# Designing a nanobody against SixA

The target was the phosphohistidine phosphatase SixA from a Synergistaceae bacterium.

Target sequence: MFLYLVRHGEAVDEAESPERPLSLRGKQEAALTGQFLKAIGAKPKLCLCSDKLRSRQTAGRIVEELGIPVKIEQRKGLAPKDSPEGFLEEVESFADDRLIAGHSPFLPRLAGLLLCGRADADAFPMAPGGLIRLERRGRGAWSLSIAISPAEIVEFL

Starting nanobody, numbered sequentially along the chain: QVQLQESGGGLVQAGGSLRLSCAASRSISDGYFLNWYRQPPGMQRELVATILGLLGVEYADSVKGRFTISRDRARNTVYLQMNSLKPEDTGVYYCNAENLKRGSDPPDGYWGQGTQVTVSS

Computed backbone of the complex, before any changes:
């Protein structure tokens, strides 16, 4: 089964808007990543987001681009500075493909925890709209199958 | 080095239309956002329309439904069709090409010198 980690697109500064919605560029970053996910045949059964508007908007645009009926559900424990260890049990309980629209540093740290056993591993930097696809090979055993950003995606679409 | 040159600005009555053009000195890759910014009198410059490649367009809410950005690759030109113009659309309009990849040189992309749009009531 696949787990898709997507960092939210660029958001406006808090000084411009306290809710920090996606900027126009951020909307295009999310759209491009959604188009890539469609092109590779991604079919997540559920999309998770944090309580941040930028996360929810990124999830929404990706689901729109996928063109399939995917629910978007908010989850506690996905905020930028939340501990990925606190989310680990839920990740290991997934029975089918999932997408998480989330944040840095949380998503890179979650990837490090799943791949290397260390949440402090910073080997998986993510640009806004960036994508990491993980494949579960068994309980507690994950492998990296895709790491790509909108800058690389635009060259393939 | 890419040079951008805007044209098509001017004075127009409210409700009127203008078409802005931005000619590039050479081809710009699809990995660049092609943008129209505007700077109203005494205010900060704001992004009003953007296109990425030939498929990804986004607009500021204040111009959605009235403005259309488009690109002619063969002519290395980006257009902004502005319809139903309002006095609040008055300002200097800038064309900008910015690399989608963060940290690229130049860091703020390439800028035109601007063209004045004045909408009278």

All structures and binding outcomes described here were computed, and none was measured in an experiment.

## Round 1: D30Y

The binder's D30, in CDR1, only grazed the target's V154. Replacing it with tyrosine was predicted to impair binding severely. The variant could not be placed reliably on the target, and so light an original contact does not explain why. The starting design remained the running best.

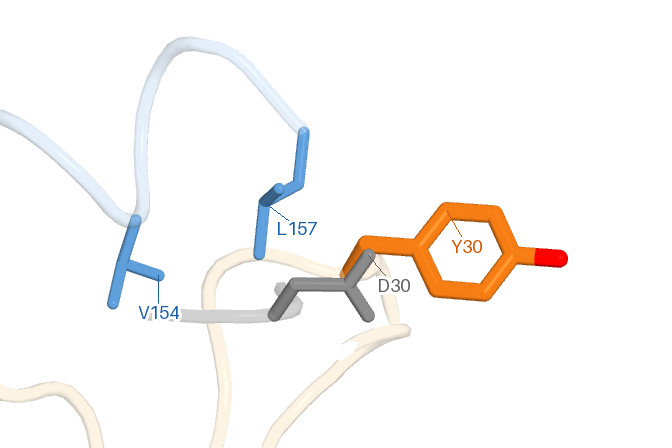
D30Y near the target's V154 and L157, with the old side chain in gray, the new one in orange and target residues in blue. Throughout, dashed lines are the polar contacts of just the one model drawn; some don't hold up in repeat predictions, and the text doesn't count them.

## Round 2: L52N

In CDR2, the binder's L52 rested against the target's Q28. Asparagine here was predicted to diminish binding sharply, and the change was dropped. No dependable complex emerged. Asparagine is close to leucine in size but polar, so it may have been a poor substitute in a partly buried spot.

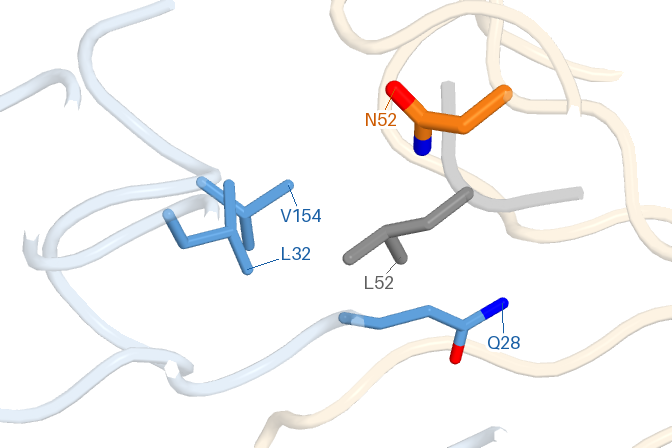
L52N beside the target's Q28, L32 and V154.

## Round 3: F33Y

The ring of the binder's F33, in CDR1, lay against the target's R25 and Q28. Adding a hydroxyl to make tyrosine was predicted to impair binding greatly, so phenylalanine stayed. The variant's position on the target was uncertain. The site may have had neither room nor a hydrogen-bonding partner for the extra polar group.

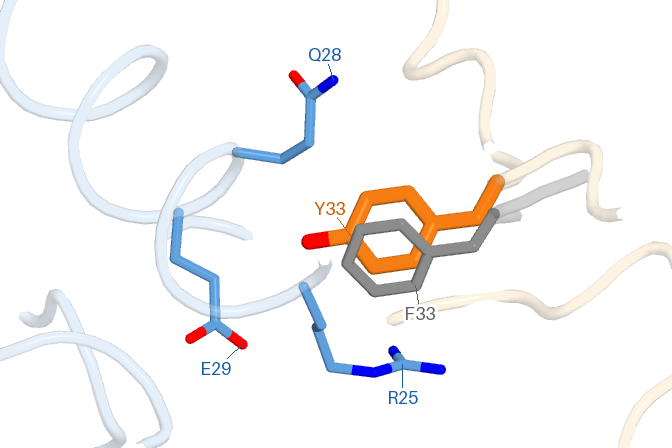
F33Y with the target's R25, Q28 and E29.

## Round 4: G31D/L52Y/Y59D

Three binder residues changed together: G31, which brushed the target's V154; L52, which leaned on Q28; and Y59, which just reached L24. The set was predicted to diminish binding severely and was discarded. It gave no trustworthy pose. Added negative charge or the bulk at position 52 could have contributed, but the effects cannot be separated.

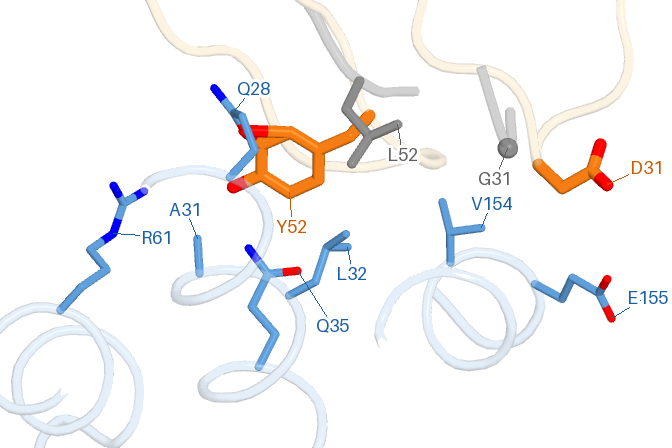
L52Y and G31D among target residues including Q28, L32, V154 and E155.

## Round 5: G56N

The binder's G56, in CDR2, made a backbone hydrogen bond to the target's Q28. Asparagine at this position was predicted to boost binding greatly, and the variant became the running best.

N56 kept that bond, added one to the backbone of Q28 and nestled against the same residue. The binder's T50 also gained a backbone hydrogen bond and close contact with Q28, while its R102 no longer sat close to the like-charged target R25. A small amide can both donate and accept hydrogen bonds, which probably helped CDR2 settle around this helical glutamine.

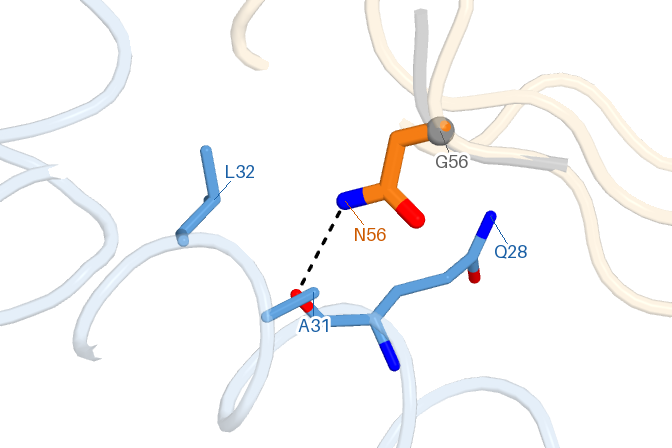
G56N next to the target's Q28, A31 and L32.

## Round 6: G31R

In the new running best, the binder's G31 still only skimmed the target's V154. Arginine in its place was predicted to impair binding and was not kept. R31 lay along the target's E155 and formed a salt bridge with it, but the binder's R102 lost contact with the target's P128. The new charge pair may have come at the cost of fit elsewhere.

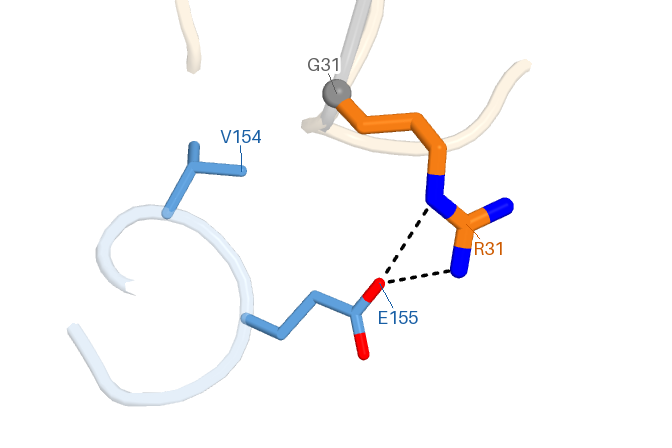
G31R with the target's V154 and E155.

## Round 7: L52S

The binder's L52 now sat against both Q28 and L32 of the target. Shortening it to serine was predicted to diminish binding, leaving the running best unchanged.

S52 hardly reached either residue. The binder's F33 and L54 picked up contact with the target's L32, and L54 also met L157. However, the binder's N56 lost its close fit against Q28 and its bond to that residue's backbone, and L100 left the target's P150. In this setting, the losses apparently outweighed the gains.

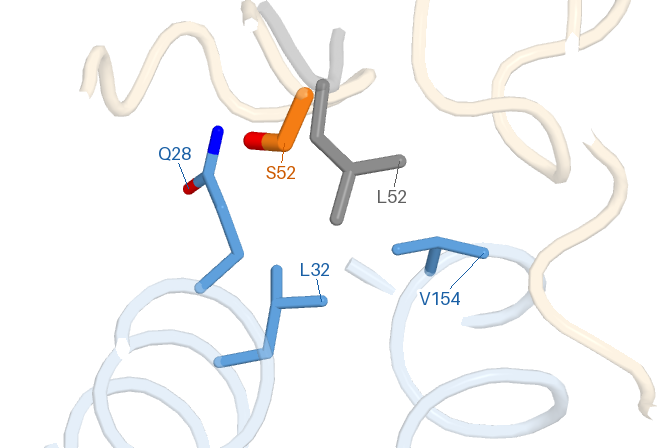
L52S alongside the target's Q28, L32 and V154.

## Round 8: R102M

In CDR3, the binder's R102 formed salt bridges with the target's E10 and E29 and lay against P128. A change to methionine was predicted to impair binding and was set aside. M102 made no lasting contact with the target, suggesting that a long, flexible side chain was not enough without the positive charge.

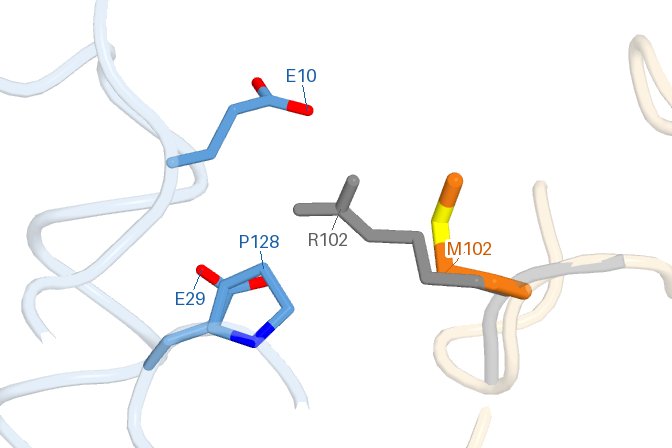
R102M near the target's E10, E29 and P128.

## Round 9: R102G

The same binder arginine, with its links to the target's E10, E29 and P128, was next replaced by glycine. This too was predicted to diminish binding, so R102 remained. G102 had no consistent target contact. Both replacements removed the salt bridges, pointing to charge pairing as the likely value of this position.

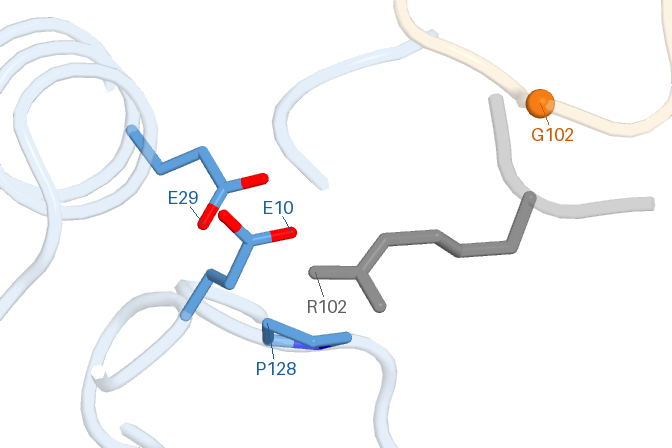
R102G with the target's E10, E29 and P128.

## Round 10: E58W

The binder's E58, in CDR2, lay across the target's L24, K27 and Q28 and formed a salt bridge with R61. With tryptophan there, the design was predicted to bind far less well, and it was abandoned. Its placement could not be established. A large neutral ring cannot pair with arginine as glutamate does, and it may also have crowded the helix.

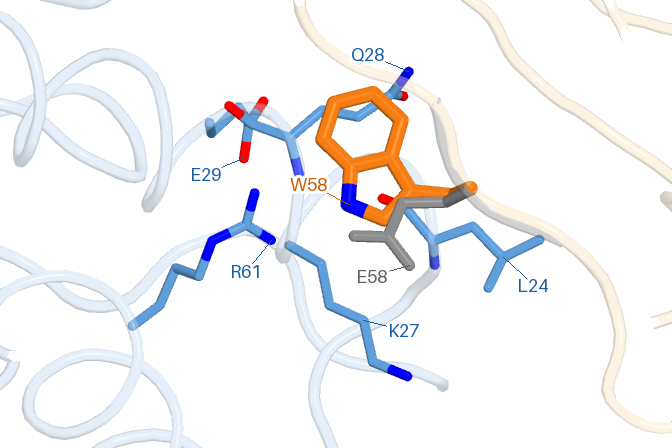
E58W laid onto the earlier design's pose, with the target's L24, K27, Q28, E29 and R61.

## Round 11: G31R/F33L/L52S

Before these changes, the binder's G31 grazed the target's V154, F33 rested on R25 and Q28, and L52 met Q28 and L32. Together, the three were predicted to improve binding, and this design became the running best.

R31 contacted the target's A151 and E155, forming a salt bridge with the latter. L33 preserved the contacts with R25 and Q28, while S52 only brushed Q28 and L32. The binder's L54 gained the target's L32 and L157, and N56 gained a hydrogen bond to Q35. The losses seen in round 7, at the binder's N56 and L100, recurred.

G31R and L52S had each been unfavorable alone. Smaller side chains at 33 and 52 may have let the loops settle differently, but F33L was never tried by itself, so the credit belongs to the combination.

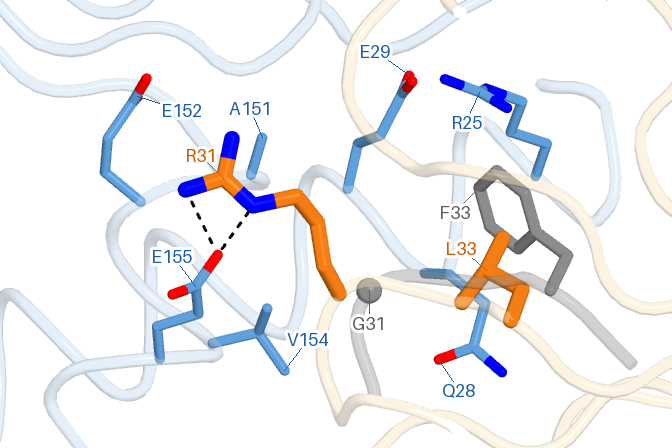
F33L and G31R with target residues including R25, Q28, A151 and E155.

## Round 12: L100R

The binder's L100, in CDR3, nestled among the target's L32, A151 and V154, and its backbone hydrogen-bonded to R25. Arginine was predicted to impair binding severely and was rejected. No reliable pose was found. Placing a charge in this hydrophobic patch, near the target's positive R25, was probably costly.

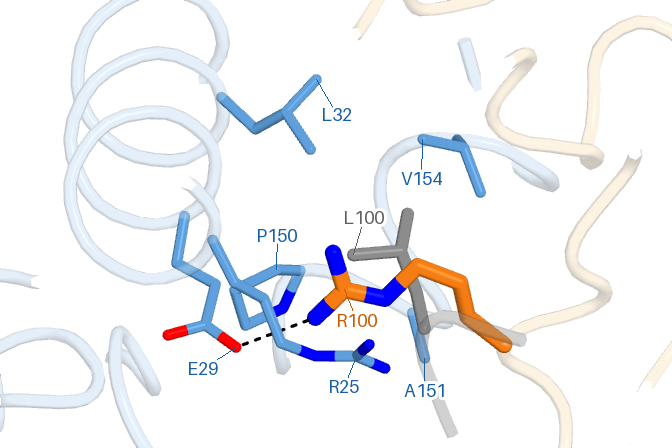
L100R among the target's R25, E29, L32, P150, A151 and V154.

## Round 13: G53F

The binder's G53, in CDR2, made only glancing contact with the target's V154. Introducing phenylalanine was predicted to diminish binding, so glycine stayed. F53 did lie against the target's L32, V154 and L157, and these apparently suitable contacts do not explain the result. The loop may have needed glycine's backbone freedom.

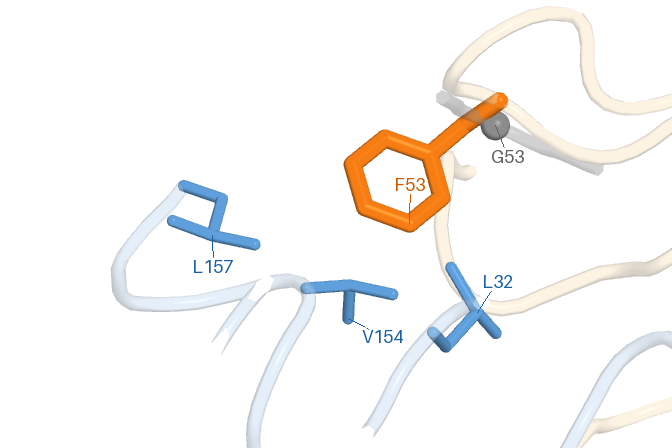
G53F beside the target's L32, V154 and L157.

## Round 14: R31K/L33Q/K101N

The binder's R31 touched the target's A151 and paired with E155, L33 lay on R25 and Q28, and K101 skimmed R25 and A151. Changing all three was predicted to impair binding greatly, and none was carried forward. The complex was too uncertain to interpret. A polar residue at 33 may have been unwelcome, as in round 3, but no single change can be blamed.

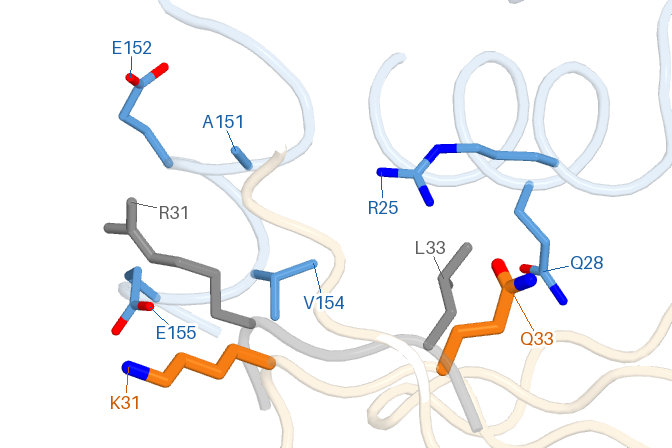
R31K and L33Q with target residues including R25, Q28, A151 and E155.

## Round 15: N99Q

The binder's N99, in CDR3, hydrogen-bonded to the target's R25 through its backbone. Lengthening it to glutamine was predicted to diminish binding, and the running best stood.

Q99 retained the bond, but the binder's L100 lost its own backbone bond to R25. The binder's R102 lost its salt bridge with the target's E10, although it also moved away from the repulsive R25. The side chain at 99 may therefore help shape CDR3 for its neighbors.

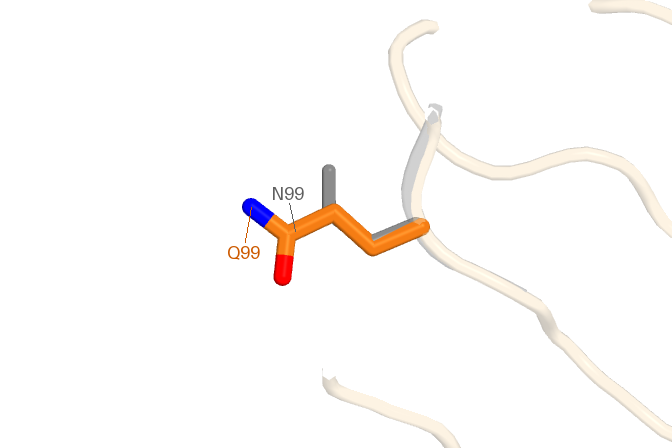
N99Q, with no target residue close enough to be drawn.

## Round 16: R31K/L33F/N99D

These changes replaced the binder's R31, which met the target's A151 and E155; L33, which rested on R25 and Q28; and N99, whose backbone bonded to R25. The combination was predicted to impair binding sharply and was not adopted.

K31 only grazed the target's V154, without the E155 salt bridge, while F33 and D99 kept their predecessors' contacts. Elsewhere in the binder, T50 lost a hydrogen bond to Q28, E98 lost its close fit against R25, and R102 traded contact with P128 for R25. Several loosened contacts probably added up, though no one change was isolated.

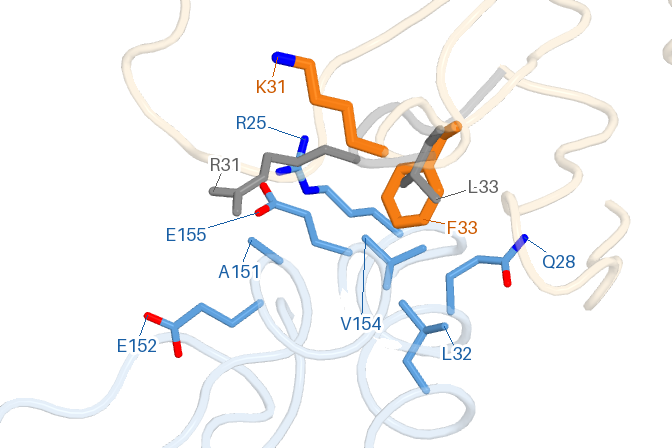
L33F and R31K near target residues including R25, Q28, V154 and E155.

## Round 17: D30N

The binder's D30 lightly touched the target's V154. Its neutral counterpart, asparagine, was predicted to leave binding essentially unchanged, so D30 was retained. N30 sat more closely against V154 without evident benefit. Taken with round 1, this suggests that size mattered more than charge here.

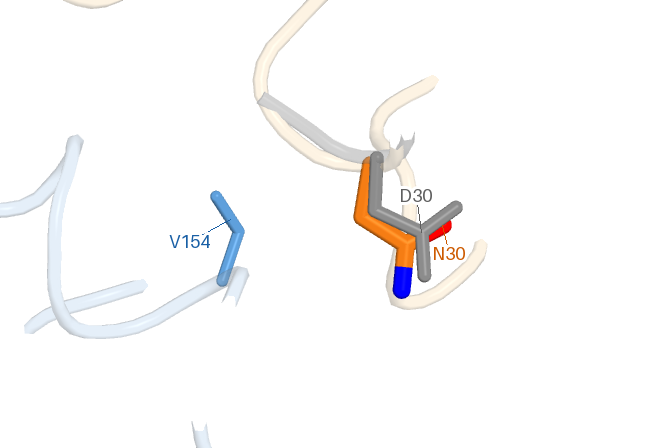
D30N next to the target's V154.

## The final design

The overall best was the round 11 design, carrying G31R/F33L/L52S/G56N. It had a confidently modelled interface and was predicted to bind far better than the starting nanobody.

Final sequence: QVQLQESGGGLVQAGGSLRLSCAASRSISDRYLLNWYRQPPGMQRELVATISGLLNVEYADSVKGRFTISRDRARNTVYLQMNSLKPEDTGVYYCNAENLKRGSDPPDGYWGQGTQVTVSS

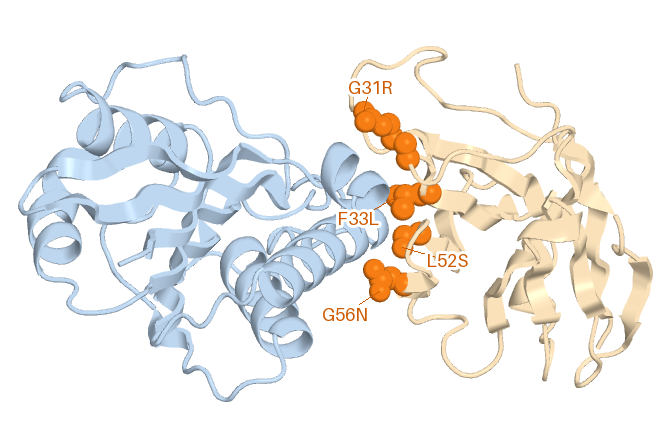
The whole final complex, with the target in pale blue, the binder in pale orange and side chains that differ from the start as orange spheres.

## What this target wants from a binder

The predictions favor a binder that grips the target's helical R25 and Q28. Around Q28, that means small hydrogen-bonding residues, the binder's T50 and N56, with N56 also reaching Q35. The target's R25 pairs with the binder's E98 and bonds to the backbone at 99 and 100, where asparagine and leucine were preferred.

Leucines suit the nonpolar contacts. The binder's L47 meets the target's L24, L33 lies on R25 and Q28, and L54 and L100 cover the patch formed by L32, A151, V154 and L157. Complementary charges surround these contacts: binder E58 with target R61, binder R102 with target E10 and E29, and binder R31 with target E155. R31 and the small S52 were favored only in combination with each other and L33.

The predictions argue against large aromatic residues at binder positions 30, 53 and 58, asparagine at 52, added polarity at 33, arginine at 100 and loss of the charge at 102. They favor judging the whole interface, since an extra salt bridge or hydrophobic contact did not by itself ensure better predicted binding.